# An antibody Fv against a TraR/DksA family regulator

The target is a transcriptional regulator of the TraR/DksA family, or possibly one domain of it.

Target sequence: MNDRKAELETLRADLKARLSRFEAHQHREGGALDKDFEEQATQTQNDEVVDSLETETRTELAQIERALERINNGVGDECETCGEAIDPRRLQVLPYTTLCVDCAED

Starting Fv: VH: EVQLVESGGGLVQPGGSLKLSCAASGFTISDDWIHWVRQASGKGLEWVGRILDKEVNYATAYAASMRGRLTISRDDSKNTAFLQMNSLKSDDTAMYYCVIEGLSQSSQWGQGTLVTVSS VL: DIVMTQSPLSLSVTPGEPASISCRSSQSVLLGKTFSFLEWYLQKPGQSPQPLIYLASFRASGVPDRFSGSGSGTDFTLKIIRVEAEDAGTYYCMQRLFGPLTFGQGTRLEIK

A model of the two together, with the target as the first chain:
Amino acid sequence: MNDRKAELETLRADLKARLSRFEAHQHREGGALDKDFEEQATQTQNDEVVDSLETETRTELAQIERALERINNGVGDECETCGEAIDPRRLQVLPYTTLCVDCAED
Amino acid sequence: EVQLVESGGGLVQPGGSLKLSCAASGFTISDDWIHWVRQASGKGLEWVGRILDKEVNYATAYAASMRGRLTISRDDSKNTAFLQMNSLKSDDTAMYYCVIEGLSQSSQWGQGTLVTVSS
Amino acid sequence: DIVMTQSPLSLSVTPGEPASISCRSSQSVLLGKTFSFLEWYLQKPGQSPQPLIYLASFRASGVPDRFSGSGSGTDFTLKIIRVEAEDAGTYYCMQRLFGPLTFGQGTRLEIK
Repeated sequence: MNDRKAELETLRADLKARLSRFEAHQHREGGALDKDFEEQATQTQNDEVVDSLETETRTELAQIERALERINNGVGDECETCGEAIDPRRLQVLPYTTLCVDCAED
Repeated sequence: EVQLVESGGGLVQPGGSLKLSCAASGFTISDDWIHWVRQASGKGLEWVGRILDKEVNYATAYAASMRGRLTISRDDSKNTAFLQMNSLKSDDTAMYYCVIEGLSQSSQWGQGTLVTVSS
Repeated sequence: DIVMTQSPLSLSVTPGEPASISCRSSQSVLLGKTFSFLEWYLQKPGQSPQPLIYLASFRASGVPDRFSGSGSGTDFTLKIIRVEAEDAGTYYCMQRLFGPLTFGQGTRLEIK
């Protein structure tokens, strides 16, 4: 658990930083007029991708916060839905998961 | 034209120090995350470290094998990042690349600067 | 650290034939449900790596449509529909979701 917690704390910090980058891009898109319109001409499809990345980042960050809270409460290796132990190999591949394989399928 | 140009490589003796630069032109790097990656001749690519942007207080991270010997810094007013290497060893001989991590697109690589550590 | 494993490490392809390269990560590099932070590069001799694919399946600017990337989470594939002589070189996958960038060992593609 200590290695997983440290890994999640690192990922949380990285995702907060990524969210900040995506928000800054979105703020420029929606707020200040970009005086270099040639740069803007290449951006249209990327803006939709950045919006999606921001949304996914917020969701993932919330899941990481949940996993960290459960680790701090001593239940980080238990499925949130059924209470069974989560396979350690699954936790290694998906350190932020709170669900066993069976419950995650739903 | 958009370019990343590394410089500062060269021949240095074991135990010596070297400071590499990564200068961007045609775009501003102040919001970008900057990595250093190296490649020994005939070998694969190896991450060395990185520095994040101002909003996260220029947070740095380094490869475990390099910890304590490297300092990555940046000067956004000069549109430049730096890699200070100390206590150089012969197995640090490699091409060193500066990499701008993409936001929603591919990451951007410079041409590299060669570091040779040899007596 | 995330281990990226490529296979095969070497292949030899007749011009006009397809090629396929696999990359597997030791942890999922999927952000949320949609985007895997997986990139593919081609490195020709004496050159820096050039981008081919980003976010697992998006072609980088200027990359021919004979290159395609697929996969999600931990298993990824780069395909070349009809290999051309200019495709020779070493291919790398890279993940960038987790802090250190980590790379596959490389796959050397030779043209017969």

The site is mostly helical, spanning E7 to R28 and N46 to E60, with a smaller patch from Q92 to Y96. Binder residues carry VH or VL, and all others are the target's. Numbering is sequential along each chain.

Every structure and outcome here is a model's prediction, not a laboratory result. Each candidate is built from and compared with the reference, the best design so far.

## VL loops and framework

The first candidate is VL F35->L, where phenylalanine rests against V49, S52 and L53. The change is predicted to be neutral for binding. Leucine keeps S52 and L53 and trades V49 for E56, suggesting that this patch needs no aromatic ring.

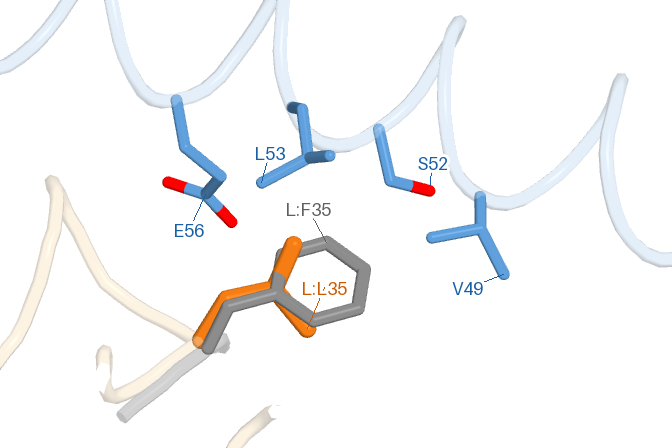
VL F35->L beside V49, S52, L53 and E56, with the old side chain gray, the new one orange and target residues blue. Dashes in these pictures mark polar contacts in a single prediction; some don't hold up in repeat predictions, and the text doesn't count them.

VL Y54->H alters a framework residue with no stable target contact. With it introduced, predicted affinity holds steady. Histidine makes no lasting contact either, which probably explains the tolerance.

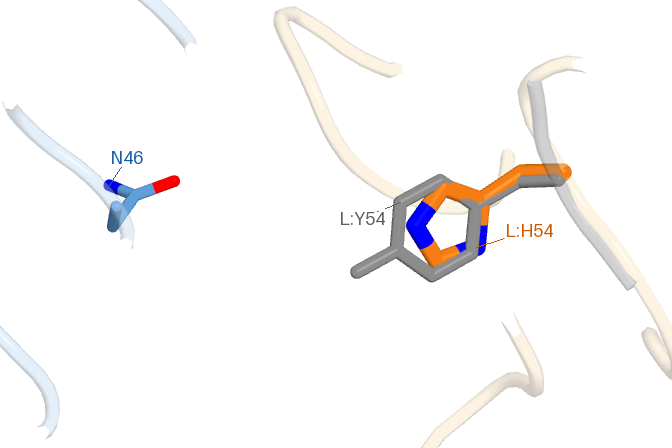
VL Y54->H with target N46.

VL L97->V shortens a side chain that grazes L11, L15 and R18. In the model, this makes for an essentially unchanged binder. Valine's backbone hydrogen-bonds to R18, while the VH R50 salt bridge to D14 disappears. Gains and losses may cancel.

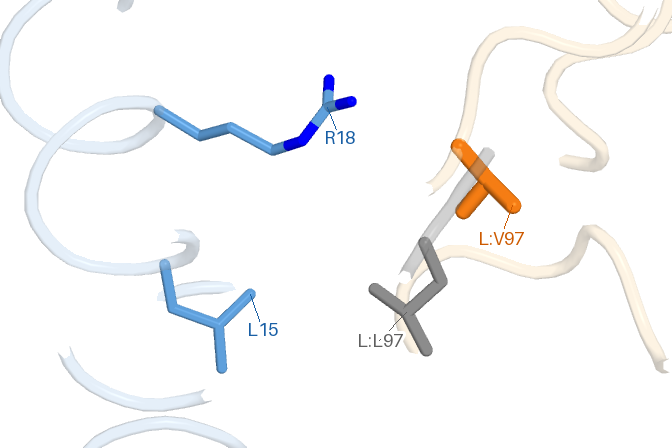
VL L97->V near L15 and R18.

## Around R18, R21 and F22

VH L103->G removes a side chain lying against R21, F22 and H25. The change is predicted to hurt binding. Glycine only brushes the target, and links to D14, E7 and V93 vanish elsewhere. Lost packing and a more flexible CDR-H3 are plausible causes.

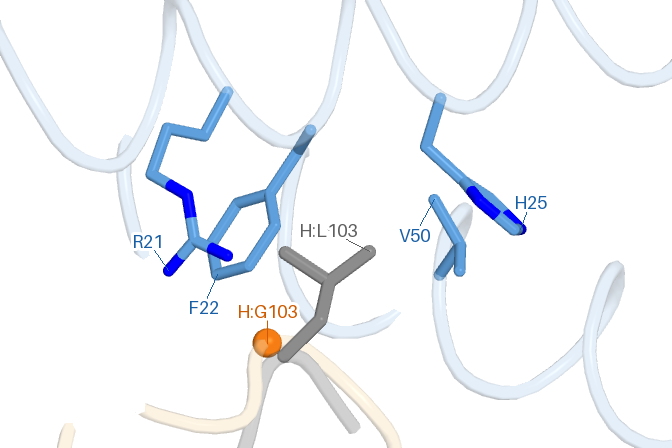
VH L103->G with R21, F22, H25 and V50.

In VH D32->W + VL L97->Q, the aspartate starts in a salt bridge with R21 and the leucine only skims the target. With both introduced, computed affinity falls. Glutamine hydrogen-bonds to R18, but the Fv shifts, tryptophan meets the target's F37, and salt bridges to R21, R18 and D14 are lost. Disrupted charge pairing is a likely cause, though neither mutation is tested alone.

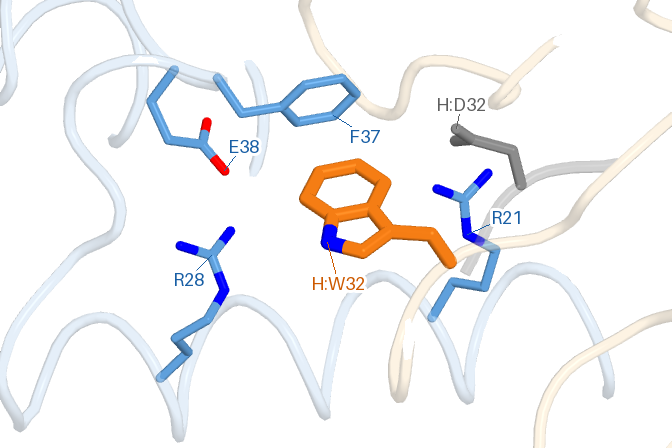
VH D32->W with target R21, R28, F37 and E38.

VH L103->F + VL F35->M changes the leucine on R21, F22 and H25 and the phenylalanine on V49, S52 and L53. The pair makes for a worse predicted binder. The new ring keeps leucine's partners and adds V50, while methionine lets go of V49. Since VL F35->L loses V49 harmlessly, the contacts do not explain the decline.

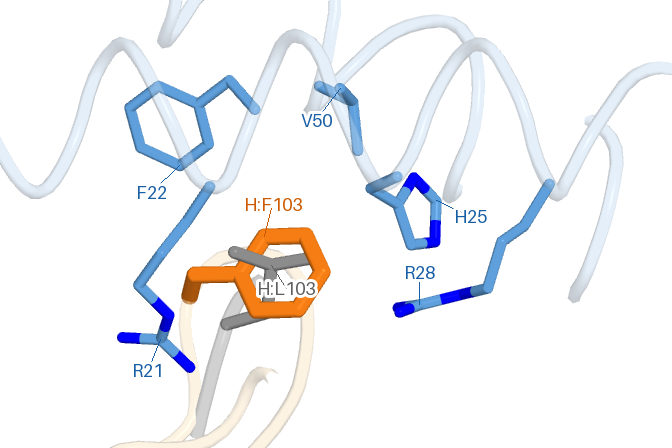
VH L103->F among R21, F22, H25, R28 and V50.

VH R50->I + VL R96->K replaces two arginines. The first pairs with D14, and the second makes a backbone hydrogen bond to R18 despite their like charges. The change is expected to hurt binding. Isoleucine loses touch with the target, while lysine keeps the backbone bond. The missing salt bridge may contribute, but VL L97->V loses it without penalty, so the cause is uncertain.

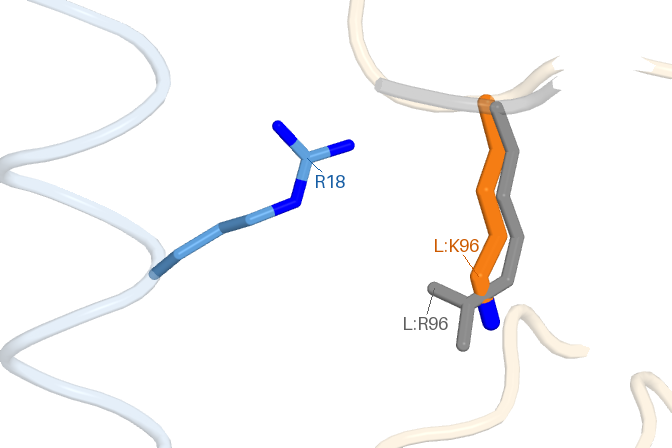
VL R96->K beside R18.

VH L103->E + VL T34->N revisits the leucine on R21, F22 and H25 and replaces a threonine hydrogen-bonded to E56. Modelled affinity holds steady. Asparagine retains the E56 bond. Glutamate preserves the packing, hydrogen-bonds to H25 and forms a salt bridge with R28, which may offset the cost of partly burying a charge.

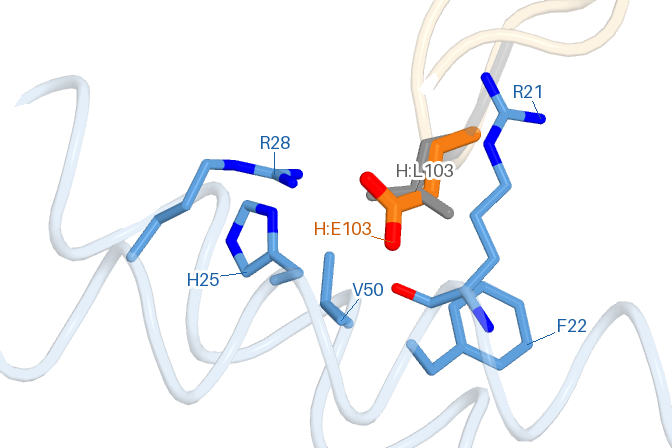
VH L103->E with R21, F22, H25, R28 and V50.

## VL at L11 and L15

VL F98->M replaces a ring that leans on L11. It makes for a better predicted binder and becomes the reference. Methionine reaches both T10 and L11, VL L97 settles against L11, and VH G102 gains a backbone hydrogen bond to R21. A flexible nonpolar chain may follow this helix more closely than a rigid ring.

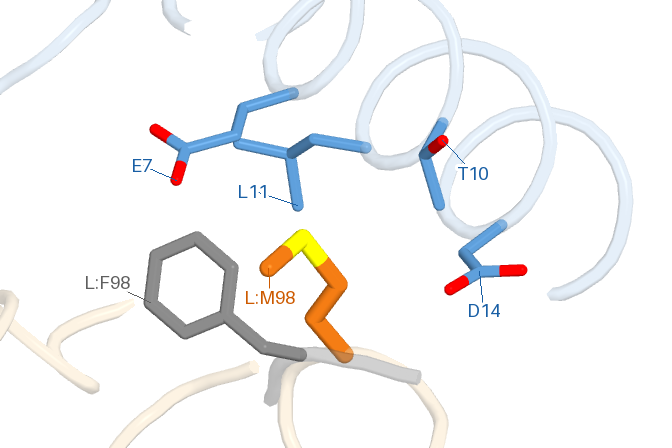
VL F98->M alongside E7, T10, L11 and D14.

VL L31->G strips away a side chain nestled against L15, T57 and E60. The change is predicted to hurt binding severely. The Fv moves, glycine merely grazes T59 and Q63, and VH loses contacts with D14, A17 and R21. This leucine probably anchors the whole arrangement by bridging the helices.

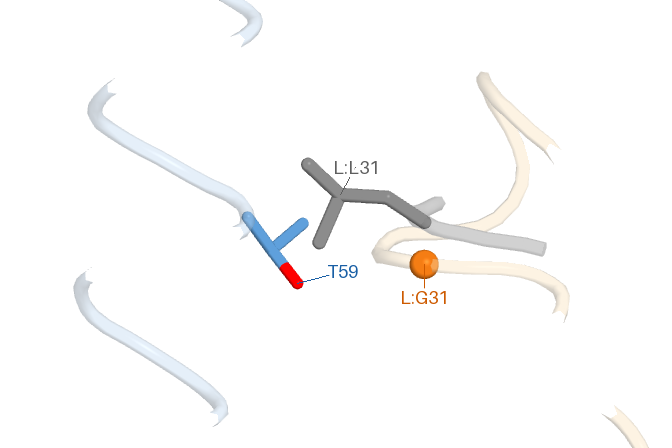
VL L31->G near T59, with the old binder overlaid on the new pose.

## VH along A17 to A24

VH E55->N removes the charge from a residue without a persistent target contact. Predicted affinity stays level. Asparagine only skirts S20 and A24, so the position seems peripheral.

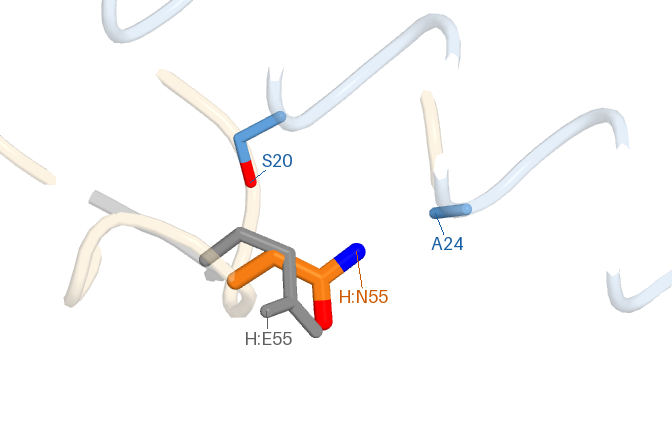
VH E55->N near S20 and A24.

VH W33->V + VL G99->T changes a tryptophan covering A17, R18 and R21 and a glycine whose backbone bonds to D14. The result is a worse binder in the model. Both replacements touch the target only lightly, and the D14 backbone bond is gone. Valine probably cannot match the ring's broad surface, although threonine may share the blame.

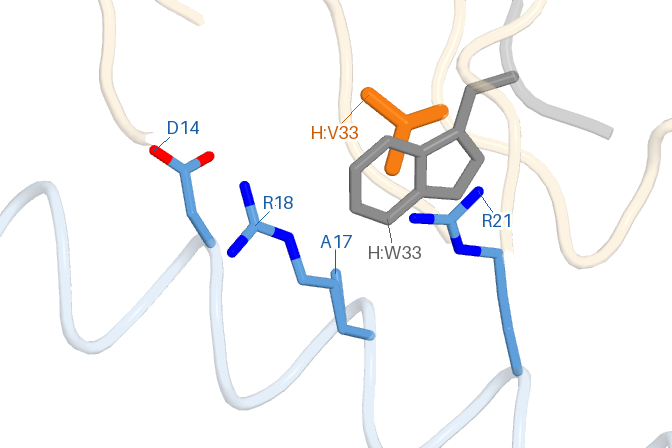
VH W33->V with D14, A17, R18 and R21.

VH V56->F + VH G102->Q enlarges a valine touching A17 and a glycine whose backbone bonds to R21. The change is computed to hurt binding. Phenylalanine adds S20, but the backbone bonds from VH positions 102 and 31 to R21 disappear, as does the D14 salt bridge. Either larger residue could be crowding the helix.

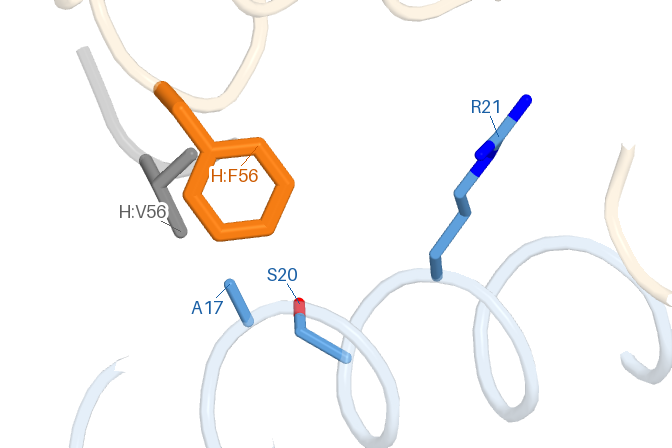
VH V56->F with A17, S20 and R21.

VH D53->E + VH E101->D exchanges acids. The aspartate brushes R21, while the glutamate pairs with R18 and bonds to R21 through its backbone. Expected affinity holds steady. VH E53 stays marginal, and VH D101 keeps the backbone bond while moving its salt bridge to R21. Either arginine apparently serves as a partner.

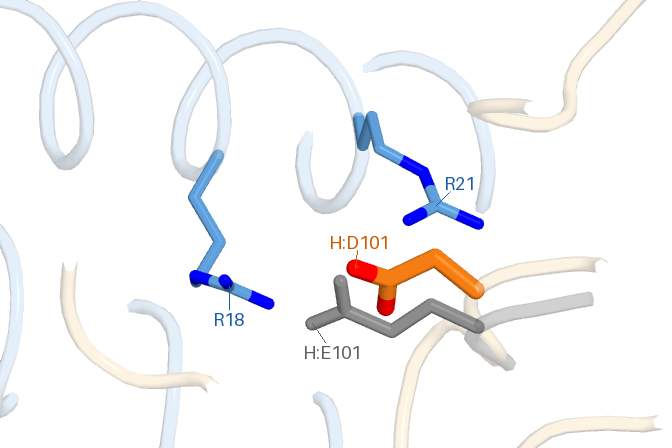
VH E101->D with R18 and R21.

## CDR-H1 and the helix from N46 to E56

VH T28->S trims a residue with no regular target contact. It leaves the binder about the same in the prediction. Serine likewise stays clear, so the methyl group appears dispensable.

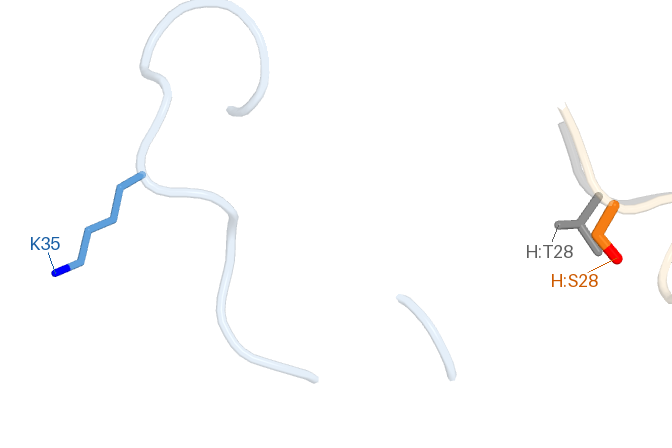
VH T28->S with target K35.

VL T34->I replaces a threonine bonded to E56 through both backbone and side chain. The change is predicted to be neutral. Isoleucine lies against E56 instead, and the D14 salt bridge drops out elsewhere. Packing seems able to substitute for hydrogen bonding here.

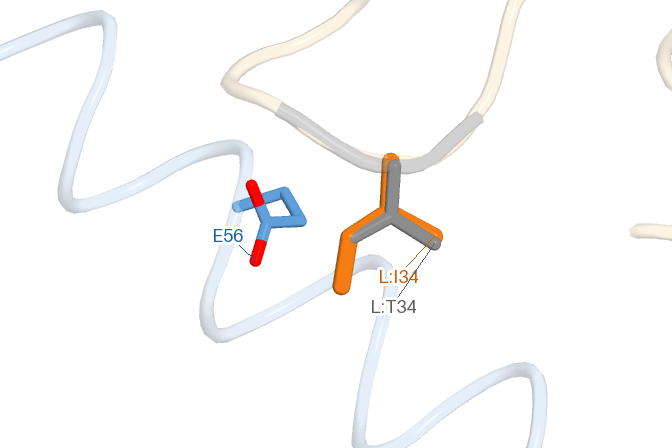
VL T34->I beside E56.

VH S104->I + VL F37->L changes a serine that skims N46, V49, V50 and L53 and a phenylalanine pressed against R18 and L53. With both introduced, predicted affinity rises, and the candidate becomes the reference. Isoleucine fits against N46, V49 and V50, while leucine makes only light contact and VL F35 releases V49. Better coverage of the valines is a plausible reason, but the two mutations' contributions cannot be separated.

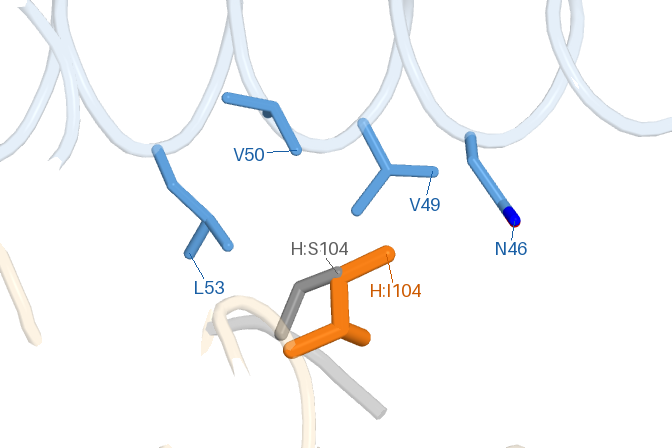
VH S104->I with N46, V49, V50 and L53.

## What the target wants

The best design carries VL F98->M + VH S104->I + VL F37->L. It is predicted to bind far better than the starting Fv, with moderate confidence in the modelled interface.

Final Fv: VH: EVQLVESGGGLVQPGGSLKLSCAASGFTISDDWIHWVRQASGKGLEWVGRILDKEVNYATAYAASMRGRLTISRDDSKNTAFLQMNSLKSDDTAMYYCVIEGLIQSSQWGQGTLVTVSS VL: DIVMTQSPLSLSVTPGEPASISCRSSQSVLLGKTFSLLEWYLQKPGQSPQPLIYLASFRASGVPDRFSGSGSGTDFTLKIIRVEAEDAGTYYCMQRLMGPLTFGQGTRLEIK

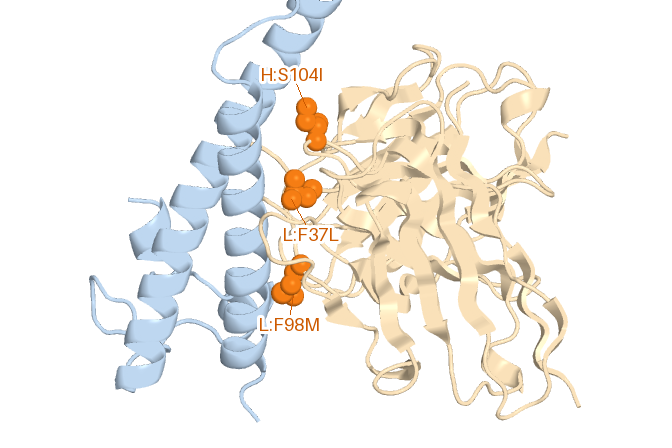
The final complex, with the target pale blue, the binder pale orange and side chains that differ from the start as orange spheres.

The predictions favor nonpolar coverage of the helices: leucine at VL 31 against L15 and T57, methionine at VL 98 against T10 and L11, and isoleucine at VH 104 against V49 and V50, accompanied by leucine at VL 37. VH 103 needs a side chain reaching R21, F22 and H25, with leucine or, in the pair tested, glutamate serving.

Around R18 and R21, the predictions favor keeping acids at VH 32 and 101 and tryptophan at VH 33, along with glycines at VH 102 and VL 99 for close backbone contact. This evidence is less certain because it comes from paired mutations. VL 34, 35 and 54 and VH 28 and 55 tolerate some substitution without predicted gain.

The clearest things to avoid are glycine at VL 31 or VH 103, followed by extra bulk beside R21 that costs existing salt bridges or backbone bonds.